# A nanobody against a DUF3293 protein, side chain by side chain

The target is a DUF3293 domain-containing protein from an Actinomycetes bacterium, possibly just one domain of it: MQPEEISAELLAMYGETVVEIFLDGETLSYQELHAIWKCDFYMITAANPYSQLLTDEENKARNQSLHVELSNISELILPAIGRDQSSDWSEHGWVLPSRDPSPLIDLARKFQQNAIFKFSEGGKQVISCL

The binder is a 125-residue nanobody (VHH) that starts as: QVQLQESGGGLVQAGGSLRLSCAASGHTKSIAYVGWFRQAPGKEREFVGAIVWKPGYTSYADSVKDRFTISRDNAKNTVYLEMNNLKPEDTAVYYCAATRSSGADVYDPNEFEYWGQGTQVTVSS

Co-folded model of the target and the binder:
Amino acid sequence: MQPEEISAELLAMYGETVVEIFLDGETLSYQELHAIWKCDFYMITAANPYSQLLTDEENKARNQSLHVELSNISELILPAIGRDQSSDWSEHGWVLPSRDPSPLIDLARKFQQNAIFKFSEGGKQVISCL
Amino acid sequence: QVQLQESGGGLVQAGGSLRLSCAASGHTKSIAYVGWFRQAPGKEREFVGAIVWKPGYTSYADSVKDRFTISRDNAKNTVYLEMNNLKPEDTAVYYCAATRSSGADVYDPNEFEYWGQGTQVTVSS
């Protein structure tokens, strides 16, 4: 069931989320990846649709399905983890470059996600997909 | 060390509503999940629902999914179970439980380290 909007609490938690990006055996921040790619990129996940807690096995399967879809958009897709700084909570996802968020917003909606993250020179932005 | 205290149970007619509270104290920053479980006489404890301490994602048993809601008040370290459209088969002792393990299977009561004392909910027809 699609929520009408992202709650203020969830928006705050998205703002506090630290994203770890995995490239060639290294763990990078978005600033470090931006220094390499020199372009805008996005984080997207299929995990926990509309804030519904699923098992790790279910989320892995959903993220593999999402990866297949993302491969039609980009040859460059990196695994990533969104982590909460004040707890052990984390959520797996993907990072990829894109000049246009629209196909990613469409995929996020298909996988029942509240938001994606955009990373640019100005930092991290939360983009609603609702 | 986490301590849990349920409140809000009682007798209600079928179709009615109750709101249970689970107040957490002690080392609450270490909590990963809070779950609600219930136990009817002669039956094993069964999963009702769970909430991730942060960011507050929830999961529910199929039997209660569209009738029960779990929420959390960060300022009060309290988790709520709002039960609507109650049925006689919802009659049970309701327990809140917590685990520090972010890898725990929330459907399995054996994964939970800390338990409240339980609160009786009785739904009359």

Residues are numbered sequentially along each chain, not by an antibody scheme. All structures here are computer models, and every binding outcome is predicted from them, not measured.

The site on the target includes a helix bearing Met13, Tyr14 and Glu16, a loop running from Asn48 through Leu53 to Thr55, and another loop from Asp84 to Trp89. The nanobody meets it mainly with CDR2, flanked by CDR1 and CDR3. Each design below is compared with the parent sequence, meaning the best one found up to that point.

## Around the target's Met13, Leu53 and Trp89

The first substitution is P55A, in CDR2, where the binder's Pro55 rests against the target's Met13 and Trp89. Predicted binding is far weaker, and the model no longer places the nanobody reliably. Alanine offers less nonpolar surface than proline, so it probably leaves the space beside those two large side chains underfilled.

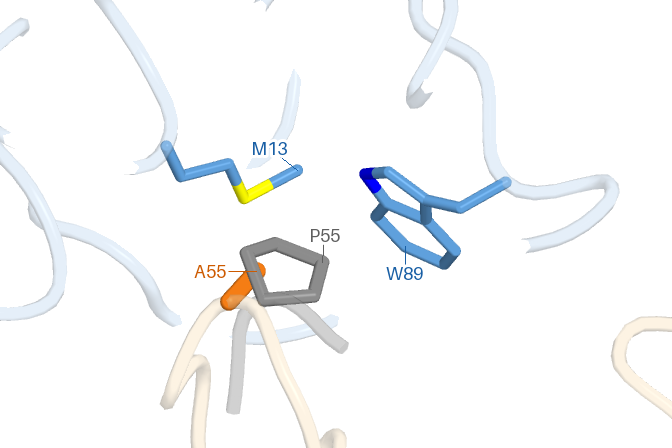
P55A beside the target's Met13 and Trp89, with the old side chain in gray, the new one in orange and target residues in blue. Only one of the repeated predictions is pictured each time, with dashes for its possible hydrogen bonds; the description keeps to bonds found in a majority of the models.

V52Y/T58F puts aromatic rings at two CDR2 positions. The binder's Val52 lies against the target's Leu53 and Trp89, while Thr58 makes backbone-to-backbone hydrogen bonds with the target's Ser51 and Leu53. The pair is computed to be highly unfavorable, with no dependable binding mode. Either ring could crowd the interface and pull those backbones apart, but their effects cannot be separated.

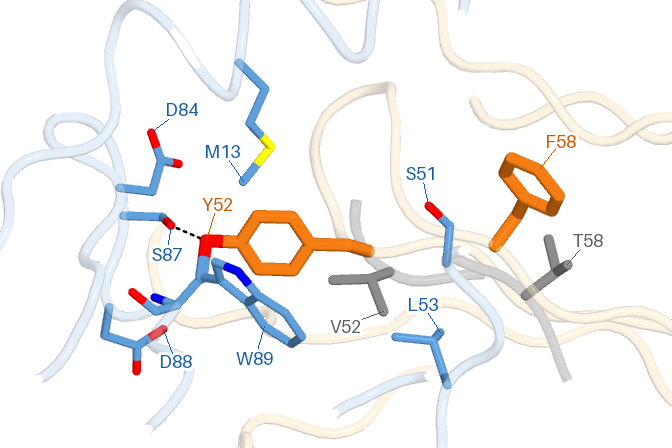
V52Y/T58F, with target residues including Ser51, Leu53 and Trp89.

In CDR3, Y107N replaces a tyrosine that only grazes the target's Leu53 and Thr55. The modelled interaction is essentially unchanged, and the parent sequence stays. Asn107 makes no lasting contact with the target, which suggests that the ring contributes little at this edge.

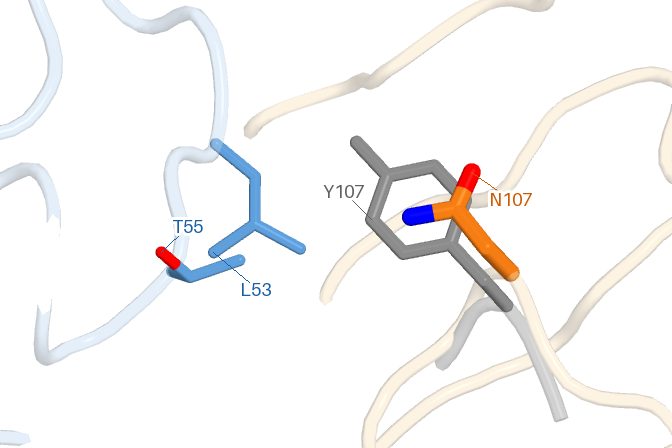
Y107N near the target's Leu53 and Thr55.

V52L/P55Y enlarges both the binder's Val52, next to the target's Leu53 and Trp89, and its Pro55, next to Met13 and Trp89. This design is far inferior by the score, and its position on the target is uncertain. Two bigger side chains may be competing for room around Trp89, though either might be enough to cause the loss.

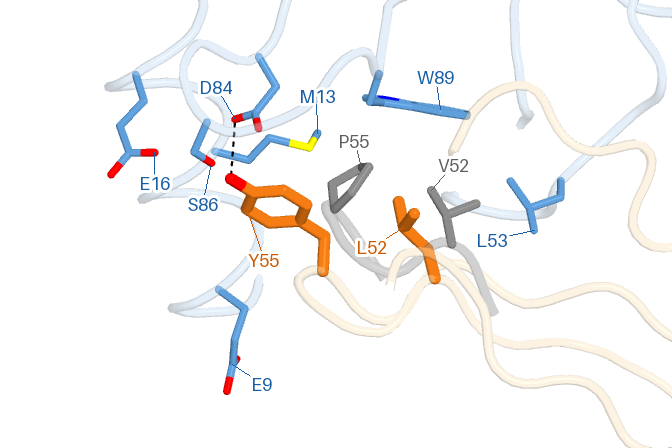
V52L/P55Y, with target residues including Met13, Leu53 and Trp89.

## The acidic patch and the Asp88–Trp89 loop

The binder's Lys54 forms salt bridges with the target's Glu16 and Asp84, lies along Asp84 and donates a hydrogen bond to Ser86. K54F is predicted to destabilize the complex severely. No trustworthy pose emerges. The likely reason is that phenylalanine has neither a positive charge nor a hydrogen bond donor in its side chain to offer this acidic patch.

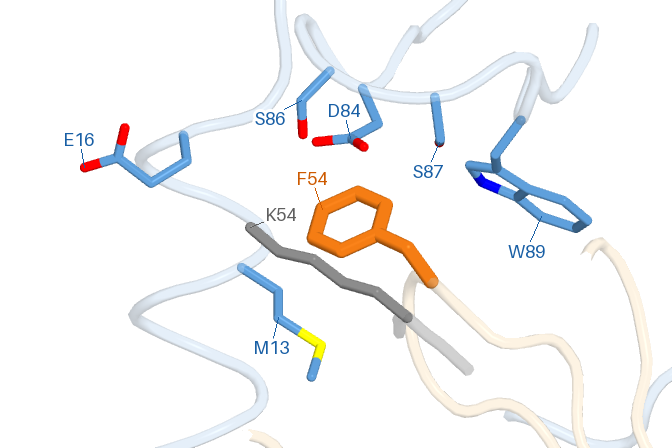
K54F, with target residues including Glu16, Asp84 and Ser86.

V52I/S102F adds one carbon to the binder's Val52, at the target's Leu53 and Trp89, and puts a ring on CDR3's Ser102, which just brushes the target's Asp88. The modelled interaction gets much weaker, and the docking becomes unreliable. Isoleucine may overfill a snug space, or phenylalanine may sit badly beside the acidic loop; this design cannot tell us which.

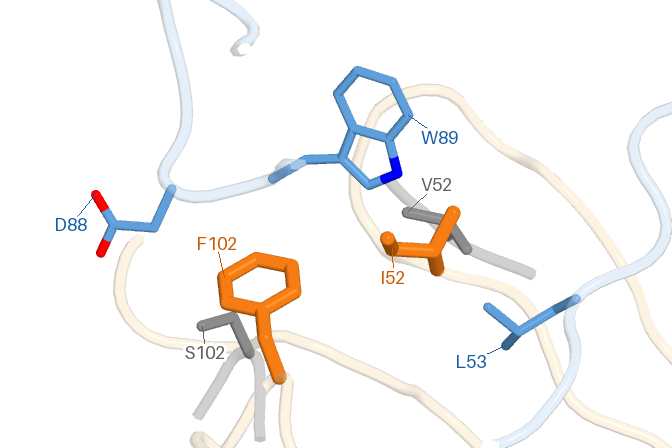
V52I/S102F near the target's Leu53, Asp88 and Trp89.

Y57R/S102K introduces two positive charges. The binder's Tyr57 spreads across the target's Asn48, Ser51, Leu53 and Trp89, whereas Ser102 has only its faint contact with Asp88. Predicted binding is much weaker, with no settled pose. Losing a broad aromatic contact is a plausible cause, although the lysine could also be responsible.

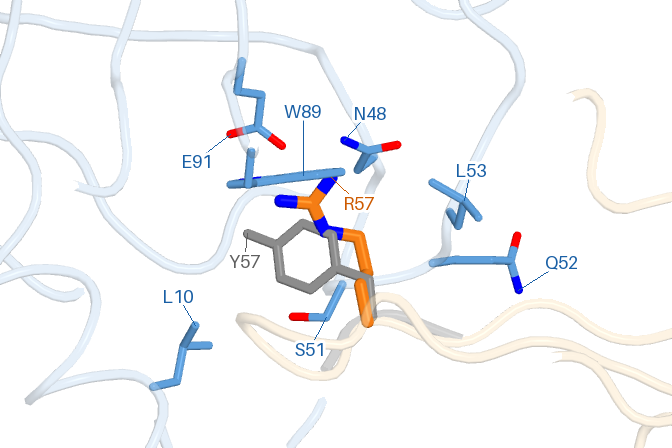
Y57R, laid onto the earlier design's pose, with target residues including Asn48, Ser51, Leu53 and Trp89.

Y57Q/V106W exchanges that same tyrosine, with its reach from the target's Asn48 to Trp89, and enlarges CDR3's Val106, which touches the target's Leu53. The combination is computed to be strongly unfavorable, and again the model cannot position the binder with confidence. Glutamine cannot reproduce a ring's flat face, and tryptophan may be too bulky beside Leu53. Both designs lacking Tyr57 fare badly, but each carries a second substitution.

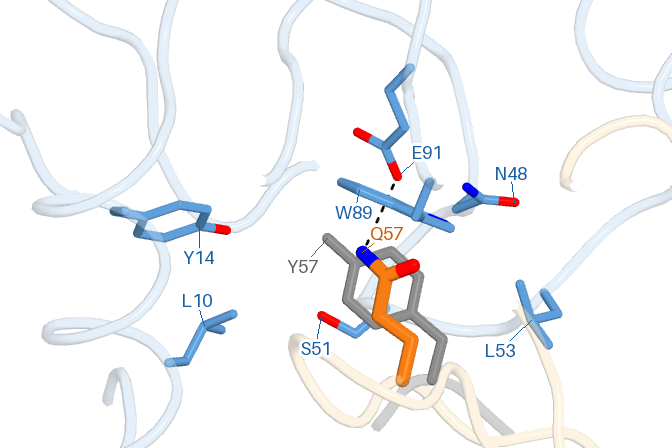
Y57Q, with target residues including Asn48, Ser51, Leu53 and Trp89.

## The flanks of Leu53 and Trp89

A32V/S59T enlarges two small binder residues. Ala32 in CDR1 has no persistent contact with the target, and Ser59 in CDR2 only skims the target's Leu53. This design is superior by the score and becomes the parent sequence.

Val32 now meets the target's Asp88 and Trp89, and Thr59 sits against Leu53. Elsewhere, the binder's Tyr33 gains contact with Trp89, and Ser102 settles against Asp88 and hydrogen-bonds to its backbone, while Lys54 loses its bond to Ser86. The added methyl groups probably fill gaps along the rim, though this design alone cannot divide the credit.

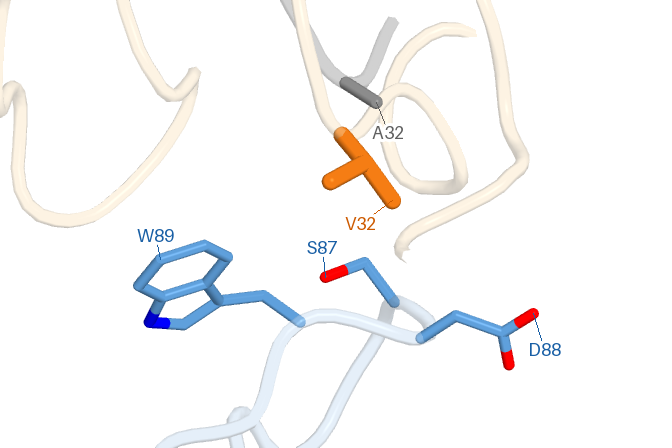
A32V beside the target's Ser87, Asp88 and Trp89.

V52K changes only the binder's Val52, in its place against the target's Leu53 and Trp89. It is predicted to destabilize the complex greatly, leaving no reliable pose. A long, charged side chain is presumably a poor match for these nonpolar neighbors. Every replacement tried here is larger than valine, so limited room could be a common cause, but only lysine is tested alone.

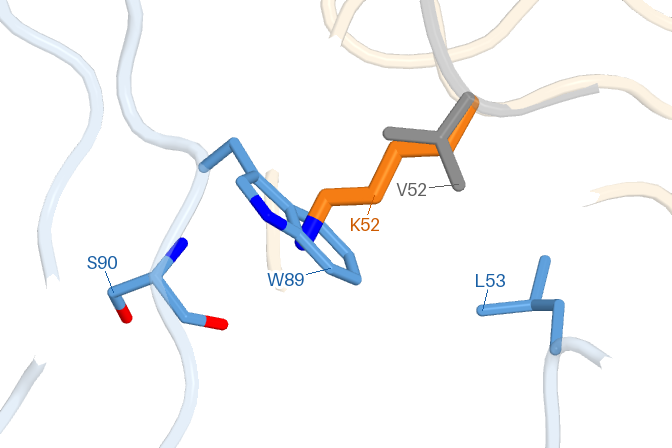
V52K, laid onto the earlier design's pose, near the target's Leu53, Trp89 and Ser90.

V106T keeps the shape of the binder's Val106, which leans on the target's Leu53, but swaps a methyl for a hydroxyl. Predicted binding is weaker. Thr106 retains only a glancing contact with Leu53, probably because a leucine side chain gives the hydroxyl nothing to bond with.

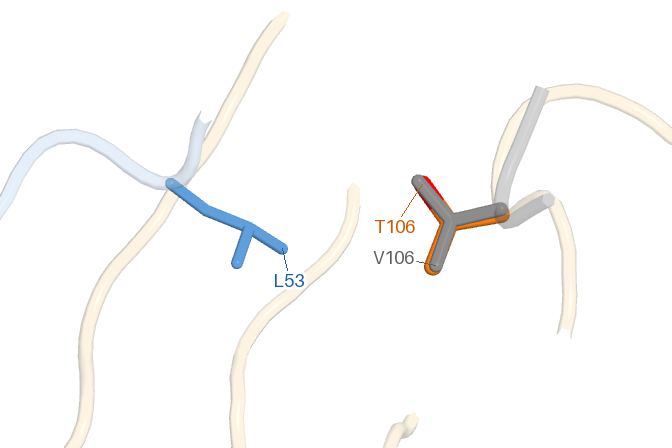
V106T beside the target's Leu53.

## CDR2 and its neighbors in CDR1

In the current parent sequence, the binder's Lys54 lies against the target's Met13 and forms a salt bridge with Asp84. K54D reverses its charge. The modelled interaction gets far weaker, and no convincing arrangement remains. As with phenylalanine, the salt bridge becomes impossible, and aspartate is likely to repel Asp84 as well.

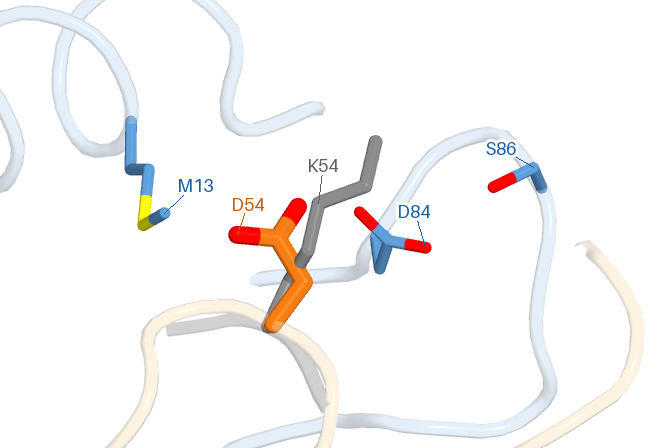
K54D, laid onto the earlier design's pose, near the target's Met13, Asp84 and Ser86.

Y33I/P55D alters two binder residues that share the target's Trp89: Tyr33 also touches Leu53, and Pro55 also touches Met13. By the score the design is far inferior, and its pose is undetermined. Aspartate would bring a charge into a nonpolar spot, and isoleucine may not span Leu53 and Trp89 as tyrosine does. Either could account for the result.

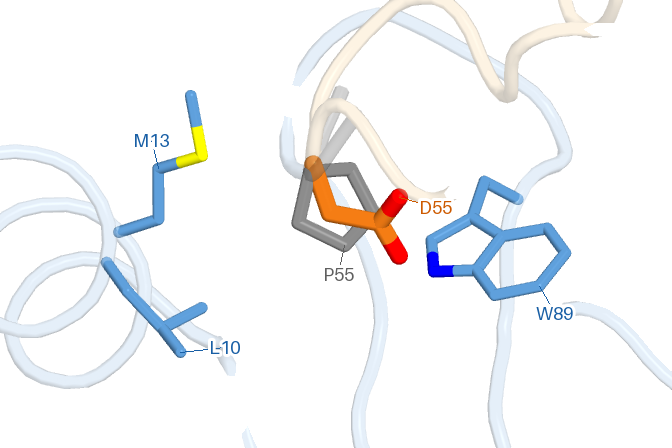
P55D, laid onto the earlier design's pose, near the target's Leu10, Met13 and Trp89.

T59S returns the binder's Thr59, which rests on the target's Leu53, to serine while keeping Val32. The reversion is computed to be unfavorable. Ser59 still touches Leu53, so the contacts alone do not explain the difference; threonine's methyl may give a closer fit or steady the backbone. This shows that Thr59 contributes in its own right, while Val32's share remains untested.

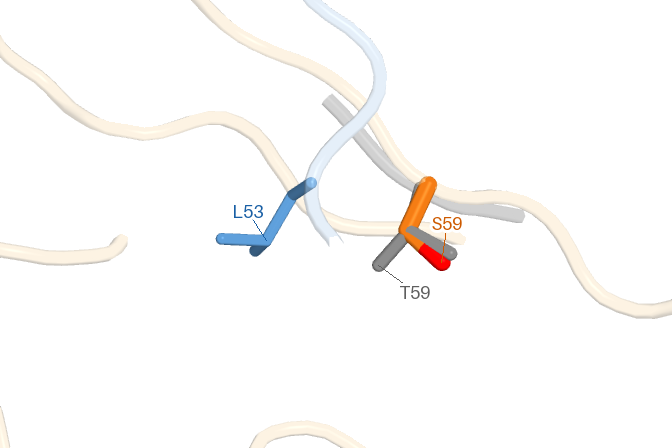
T59S beside the target's Leu53.

K29T/K54N removes two binder lysines. Lys29 in CDR1 hydrogen-bonds through its backbone to the target's Ser86, and Lys54 contacts Met13 and pairs with Asp84. Predicted binding is far weaker, and the nanobody's placement is in doubt. Threonine could in principle keep a backbone bond, whereas asparagine cannot form a salt bridge. Position 54 is thus the likelier cause, in line with its other variants, though K29T is never tested alone.

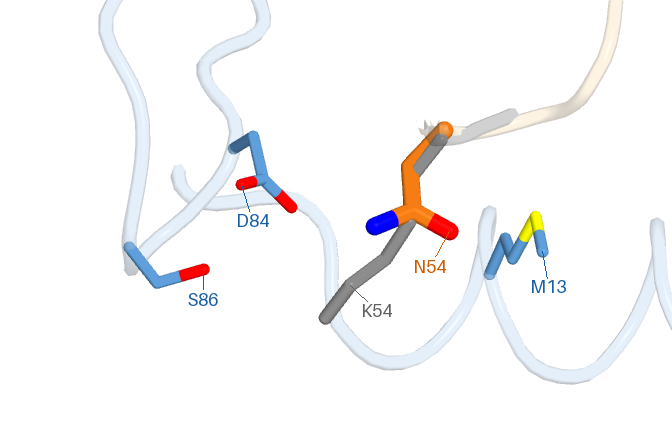
K54N, laid onto the earlier design's pose, near the target's Met13, Asp84 and Ser86.

## At Asp88 and along the helix

S102G removes the side chain of the binder's Ser102, which lies against the target's Asp88 and hydrogen-bonds to its backbone. The modelled interaction gets stronger, and the substitution joins the parent sequence. Gly102 bonds to Asp88 through its own backbone. Glycine's small size and flexibility may let CDR3 approach more comfortably, which would also fit the poor showing of the paired designs with phenylalanine or lysine here.

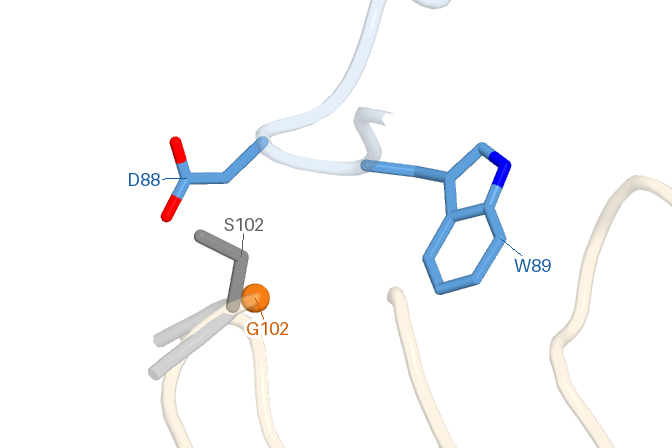
S102G near the target's Asp88 and Trp89.

P55M puts a long, flexible side chain where the binder's Pro55 meets the target's Met13 and Trp89. It is predicted to stabilize the complex greatly and is carried forward. Met55 keeps both contacts and extends to Tyr14 on the target's helix, while the binder's Lys54 regains close contact with Asp84.

Proline's rigid ring is evidently dispensable, and what seems to matter is filling a nonpolar hollow. On that reading, alanine is too short, and the aspartate and tyrosine of the paired designs may be too polar and too stiffly bulky, respectively. Methionine can bend to fit.

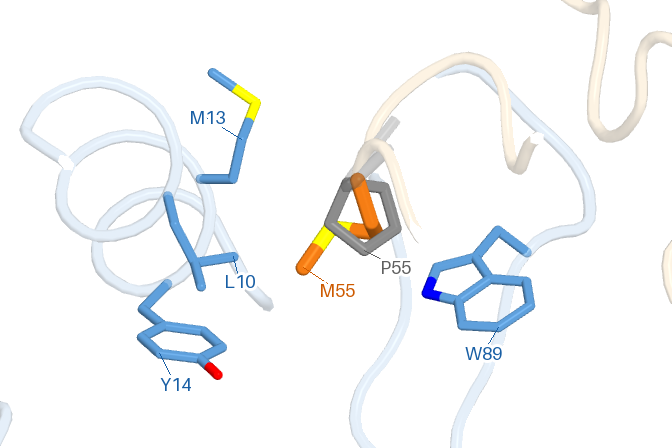
P55M among the target's Leu10, Met13, Tyr14 and Trp89.

## The whole interface

The best design carries A32V/P55M/S59T/S102G. Its predicted binding is far stronger than that of the starting nanobody, and its interface is modelled with confidence.

Its sequence is: QVQLQESGGGLVQAGGSLRLSCAASGHTKSIVYVGWFRQAPGKEREFVGAIVWKMGYTTYADSVKDRFTISRDNAKNTVYLEMNNLKPEDTAVYYCAATRSGGADVYDPNEFEYWGQGTQVTVSS

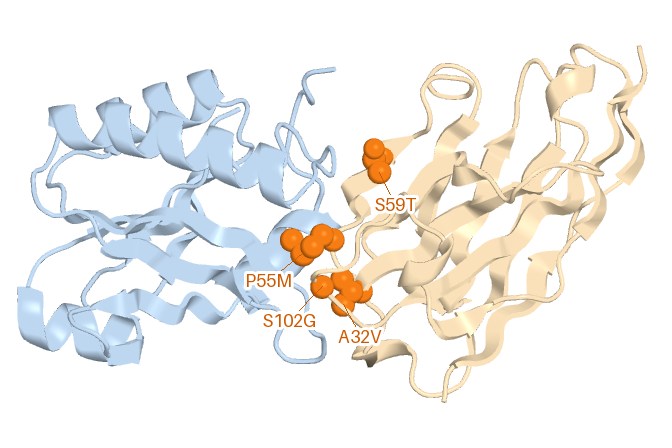
The whole final complex, with the target in pale blue, the binder in pale orange and the side chains that differ from the start as orange spheres.

The predictions favor a binder that closely surrounds the target's Leu53 and Trp89 with well-sized, mostly nonpolar side chains. The binder's Val52, Tyr33 and Tyr57 touch both, and the models support keeping a compact residue at 52 and, less directly, the two aromatic rings. At the rim, Val106 and Thr59 suit Leu53 better than their more polar replacements, and Val32 adds contact with Trp89. Position 55 does best with flexible, hydrophobic methionine, reaching the target's Met13, Tyr14 and Trp89.

Among polar contacts, the predictions favor a positive charge at binder position 54, where lysine bridges the target's Glu16 and Asp84 in the final model, and glycine at 102, whose backbone bonds to Asp88. The backbone pairing of the binder's Thr58 with the target's Ser51 and Leu53 is present in both the starting and final models, while position 107 appears tolerant.

The clearest things to avoid, according to the predictions, are losing or reversing the charge at 54, putting a long charged residue at 52, shrinking 55 and making 106 polar. Extra bulk at 52, 58, 102 or 106 also looks risky, though that warning rests largely on paired substitutions.